The target is a DUF386 domain-containing protein from Bacteroidota, possibly one domain of a longer chain, and the binder is a helical minibinder of 94 residues.

Target sequence: MIIDRIENASLYYALGSGIAEALKYIKSNDLSKIEPGKYEIIKDKIQMIVNEYEQKCTDRVTMEAHRKNIDVQFWVSGSELMGYAPFQTQSVLEPYAEKKDCGLYAADGTFSKLEPGMFTIYFPTDLHTAVVDVDCNSKVRKIVFKVLID

Starting binder: GGRDLINEMRSLGEKLDEETIRRVRREVQRILDRVDFDDVDELRAAFEDLEPYFRALREYLDDYRGDRDARALYRFVIDAMVAVYDALRAAAAR

The site takes in two target loop segments, K56 to V61 and T89 to P95, along with the strand residues T62, L104 and A106. All structures here are computed, and each effect on binding is inferred from a modelled complex rather than measured. Every mutant carries replacements in the binder and is compared with the working design, the best one so far. At first this is the starting binder, which has no reliably predicted position on the target.

## Mutant 1: positions 47 and 82

F47I+V82T has a negative predicted effect. An aromatic ring on helix 3 becomes a smaller branched chain, and a methyl group on helix 4 becomes a hydroxyl. Both replacements remove hydrophobic surface, but neither parent nor mutant docks convincingly, so contacts cannot explain the decline.

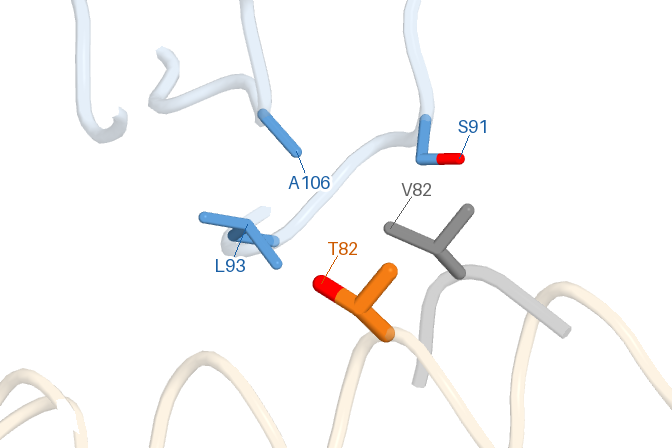
V82T near target S91, L93 and A106, with the old side chain in gray, the new one in orange and the target residues in blue. These views use one predicted model apiece and draw its polar contacts as dashes; some don't hold up in repeat predictions, and the text doesn't count them.

## Mutant 2: positions 65 and 82

R65F+V82A ranks lower than the starting binder. The loop before helix 4 trades a positive charge for an aromatic ring, while position 82 shrinks to a methyl group. Again there is no dependable complex to interpret, and the starting sequence stays.

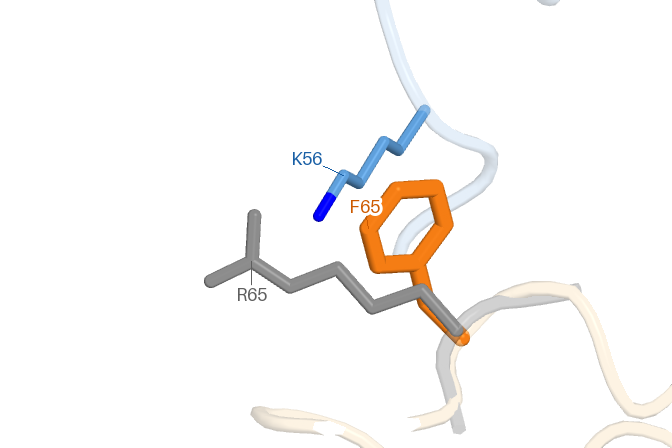
R65F near target K56, with the old binder superimposed on the new pose.

## Mutant 3: positions 66 and 78

With G66H+I78V, predicted binding is improved, and the binder now settles into a defined position. V78, on helix 4, rests against target V61 and L93, a natural setting for a small hydrophobic side chain. H66 makes no lasting contact with the target, although replacing a glycine could restrict the loop before that helix. Either replacement may be responsible, and both enter the working design.

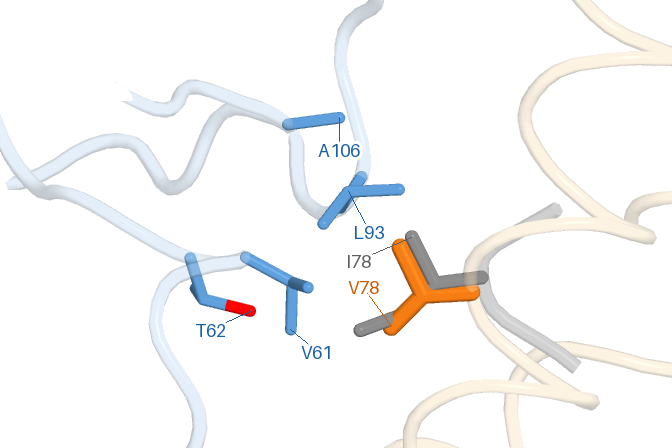
I78V among target V61, T62, L93 and A106.

## Mutant 4: positions 2 and 78

G2I+V78I is expected to reduce affinity sharply. G2 on helix 1 has no persistent target contact, whereas V78 lies against target V61 and L93, and the mutant no longer docks reliably. It is tempting to blame the extra carbon at 78, but a hydrophobic residue has also appeared at the N terminus, and this pair cannot separate the two effects. Neither is kept.

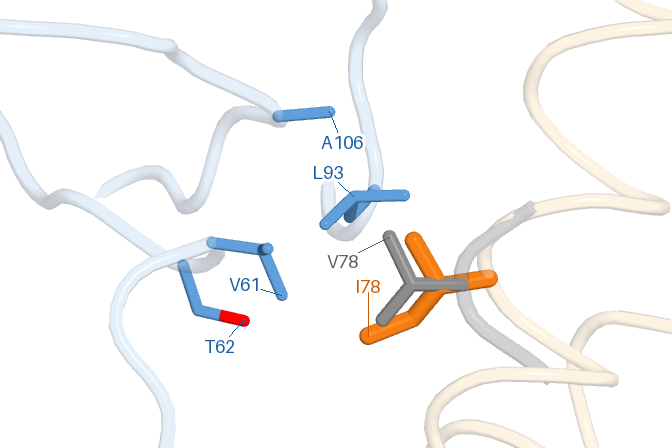
V78I with target V61, T62, L93 and A106.

## Mutant 5: positions 74 and 89

Y74H+R89L ranks far lower. In the working design these helix 4 residues hold different target loops: Y74 leans on target V61 and hydrogen-bonds to the adjoining T62, while binder R89 bonds to the backbone of target T89. Histidine has less reach than tyrosine, and a leucine side chain cannot hydrogen-bond at all. Weakening both attachments plausibly explains why the mutant has no well-defined pose.

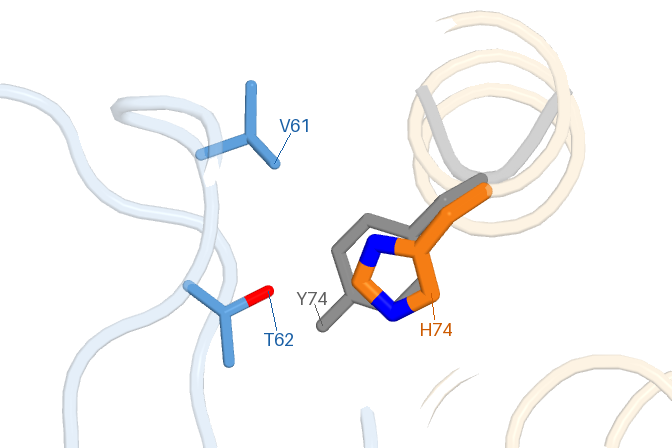
Y74H beside target V61 and T62, with the mutant overlaid on the earlier design's pose.

## Mutant 6: positions 61 and 62

The predicted effect of L61Q+D62N is positive. On helix 3, binder L61 makes no consistent contact, but the glutamine that replaces it lies against target T58. Binder D62 only grazes target K56, whereas N62 packs against it. Removing an acid beside a lysine might look costly, but that pair forms no salt bridge in the model. Neutral amides seem to suit this polar loop, and both are carried forward.

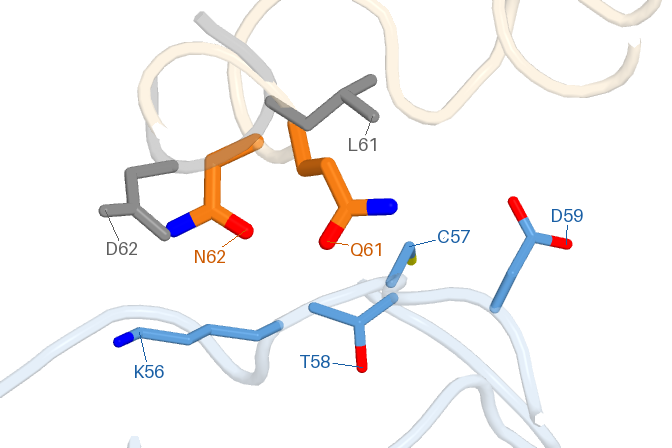
L61Q+D62N along target K56, C57, T58 and D59.

## Mutant 7: positions 62 and 85

For N62M+Y85N, predicted binding is greatly reduced. Methionine at binder position 62 gives up the contact with target K56. On helix 4, the Y85 ring covers target S91 and V92, and the much smaller asparagine offers only a hydrogen bond to the V92 backbone. Binder R65 shifts from target C57 to K56, and binder R71 meets target T58, but these adjustments apparently do not make up for the lost packing.

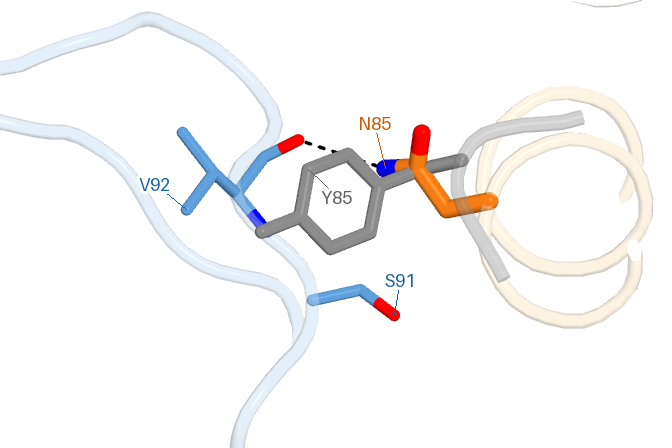
Y85N next to target S91 and V92.

## Mutant 8: positions 54 and 58

F54H+R58Q has a strongly negative predicted effect. Both helix 3 residues cover target leucines in the working design: F54 touches L93 and L104, and binder R58 also lies on L104. Histidine is smaller and more polar than phenylalanine, and glutamine is shorter than arginine. The mutant cannot be placed with confidence, probably because this hydrophobic patch is less well covered.

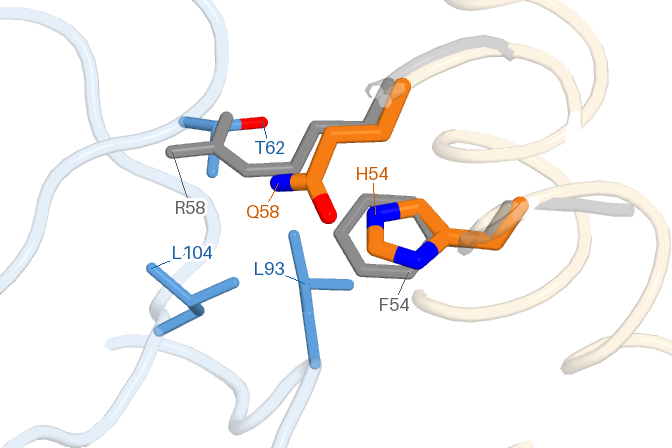
F54H+R58Q near target T62, L93 and L104, with the mutant overlaid on the earlier design's pose.

## Mutant 9: positions 65 and 71

R65Y+R71N falls well below the working design in the ranking. Loop residue 65 moves from target C57 to K56 and T58, even making a backbone hydrogen bond with the latter. However, the salt bridge from R71 on helix 4 to target D59 disappears, and the short, neutral N71 merely brushes target T58. Binder Y74 picks up a hydrogen bond to D59, while binder R58 leaves target L104. The lost charge pair and leucine contact may outweigh the new interactions.

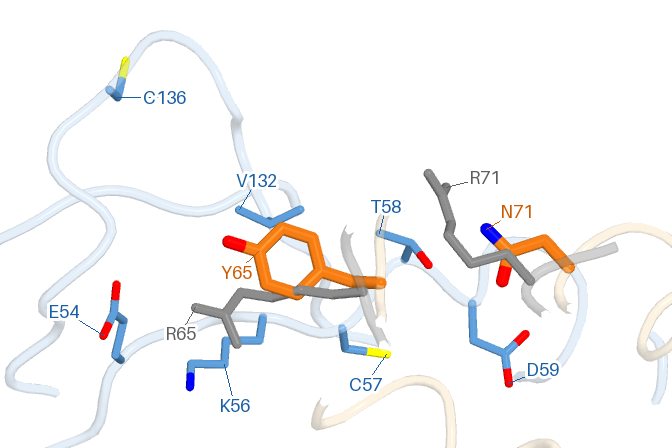
R65Y+R71N around target K56, C57, T58 and D59.

## Mutant 10: positions 12 and 51

L12A+E51L is expected to enhance affinity. Position 12 on helix 1 has no regular target contact with either side chain. On helix 3, E51 just reaches target L93, and L51 makes similarly faint contact with L93 and E94. Removing a negative charge near target E94 could relieve repulsion, but the contacts themselves say little about the gain. The working design takes both replacements.

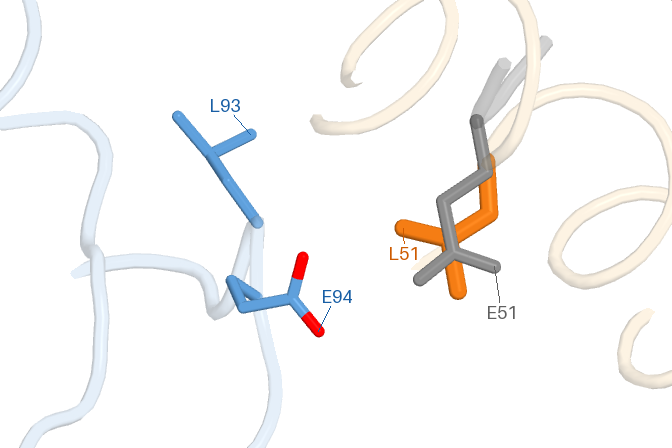
E51L beside target L93 and E94.

## Mutant 11: positions 55 and 58

R55E+R58K brings a large reduction in predicted binding. In the working design, helix 3 reaches an acid on each target loop: R55 forms a salt bridge with target E94, and binder R58 forms one with target D59 while lying over target T62 and L104. Glutamate at 55 would turn attraction into repulsion. Lysine at 58 keeps the charge but lacks arginine's flat guanidinium group. The mutant loses its defined pose, and the charge reversal is the more obvious suspect, though it is not tested alone.

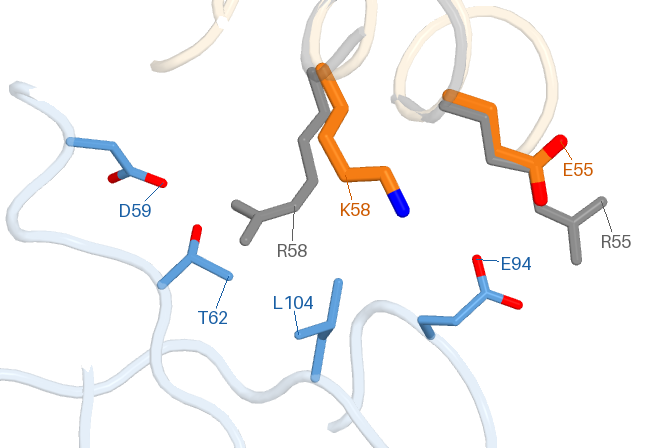
R55E+R58K near target D59, T62, E94 and L104, with the mutant overlaid on the earlier design's pose.

## Mutant 12: positions 85 and 89

Y85Q+R89K ranks much lower. On helix 4, K89 preserves the arginine's hydrogen bond to the backbone of target T89. Q85 still touches target S91, but exchanges packing on V92 for a bond to its backbone, and binder Q61 gains a hydrogen bond to target D59. The echo of Y85N suggests that an amide is a poor substitute for the ring here, although each comes with a second replacement.

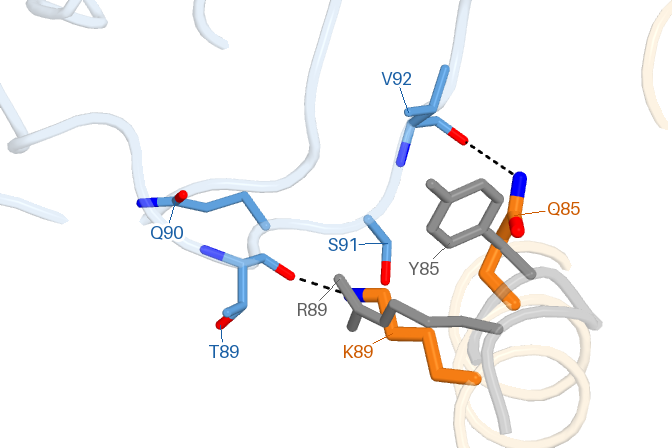
Y85Q+R89K along target T89, Q90, S91 and V92.

## Mutant 13: positions 71 and 74

The predicted effect of R71D+Y74R is markedly negative. Early in helix 4, R71 hydrogen-bonds to target T58, which the shorter aspartate hardly reaches. Y74 bonds to target D59 and T62 and packs against D59 and V61, whereas R74 engages only D59, through packing and a salt bridge. That new charge pair probably cannot replace the tyrosine's broader fit, and D71 also brings a negative charge toward a loop that already has one.

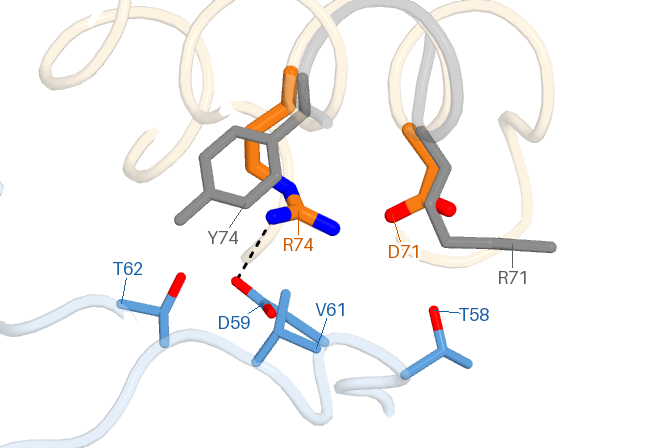
R71D+Y74R facing target T58, D59, V61 and T62.

## Mutant 14: positions 54 and 65

F54V+R65M is expected to reduce affinity substantially. In the working design F54 spans target L93 and L104, and loop residue R65 lies along target K56, but the mutant has no trustworthy pose. Valine is hydrophobic yet much shorter than phenylalanine, so together with F54H this suggests that position 54 needs both bulk and nonpolar character. The loss of R65 may contribute too.

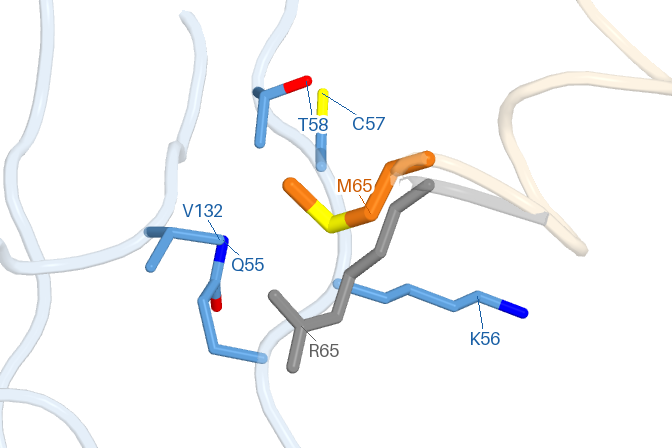
R65M near target K56, C57 and T58, with the mutant overlaid on the earlier design's pose.

## Mutant 15: positions 69 and 78

D69E+V78I ranks higher. Position 69, at the start of helix 4, makes no sustained target contact as either acid, and position 78 packs on target L93 as either valine or isoleucine. The visible gain is elsewhere, in a hydrogen bond from binder N62 to the backbone of target C57, which hints at a small adjustment in fit. Isoleucine is evidently acceptable at 78, so the fall in mutant 4 may reflect G2I or the different background. Both replacements are carried forward.

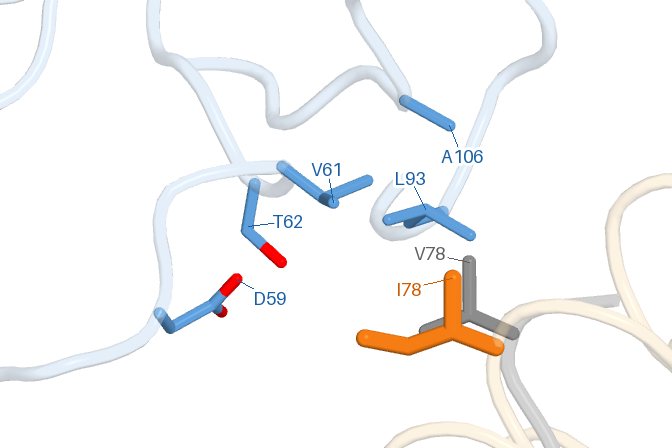
V78I surrounded by target D59, V61, T62, L93 and A106.

## Mutant 16: positions 39 and 81

With D39N+M81G, predicted binding is reduced. Loop residue 39 has no stable target contact before or after. M81 on helix 4 packs against target L93, and glycine removes that contact and may also loosen the helix. Binder L51 and R55 gain packing on target E94, but binder N62 lets go of target K56 and C57, and binder R89 loses its packing on target T89. M81G is the likelier cause, and the working design is unchanged.

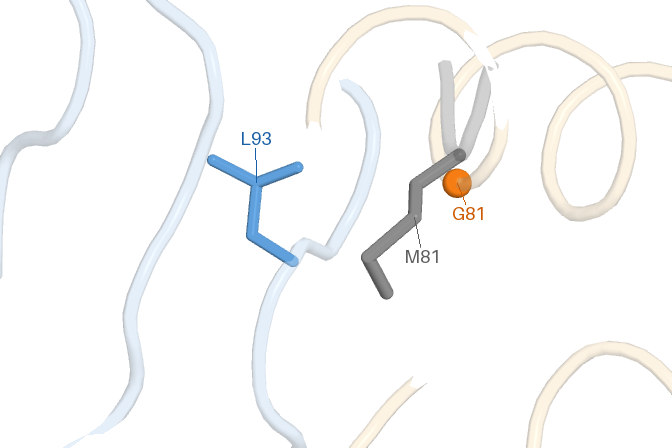
M81G opposite target L93.

## What the target wants

The best design is mutant 15, which ranks far above the start and has a confidently predicted interface. It carries L12A+E51L+L61Q+D62N+G66H+D69E, with position 78 back at its original isoleucine.

Final binder: GGRDLINEMRSAGEKLDEETIRRVRREVQRILDRVDFDDVDELRAAFEDLLPYFRALREYQNDYRHDREARALYRFVIDAMVAVYDALRAAAAR

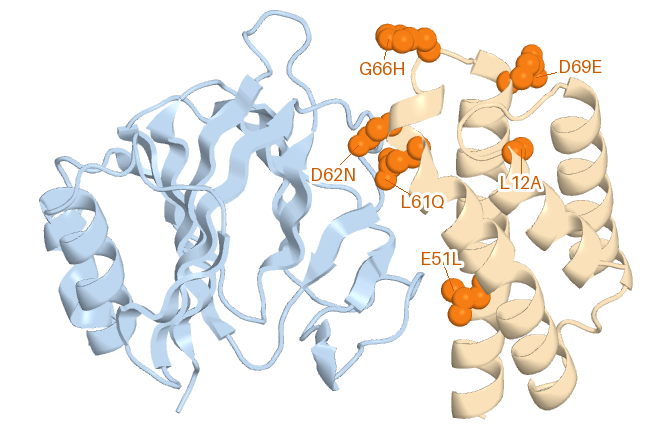
The whole final complex, with the target in pale blue, the binder in pale orange and side chains that differ from the start as orange spheres.

The predictions favor a hydrophobic center built from helices 3 and 4. Binder F54, I78 and M81 gather around target L93, while F54 and the long side chain of binder R58 cover target L104. A large nonpolar ring appears to suit position 54, and either valine or isoleucine can serve at 78. Along the target's T89 to P95 loop, binder F47 covers V92 and P95, L51 meets P95, V82 meets S91, and the Y85 ring lies across S91 and V92.

Around this center, the models favor polar groups with the appropriate reach. Binder R55 pairs with target E94, D86 bonds to target S91, and R89 to the backbone of target T89. At the other loop, binder Y74 packs on and bonds to target D59, and the amide of binder N62 fits against target K56 and the C57 backbone. Binder R65 also lies on K56, and despite the like charges, no mutant replacing it ranks higher.

Because the replacements all come in pairs, individual preferences remain inferences. The predictions argue against shrinking the side chains over the target's leucines, trading the rings at binder positions 54, 74 and 85 for smaller or more polar groups, and placing acids at 55 or 71 near the target's own. They also warn against trusting a new hydrogen bond or salt bridge that comes at the expense of existing packing.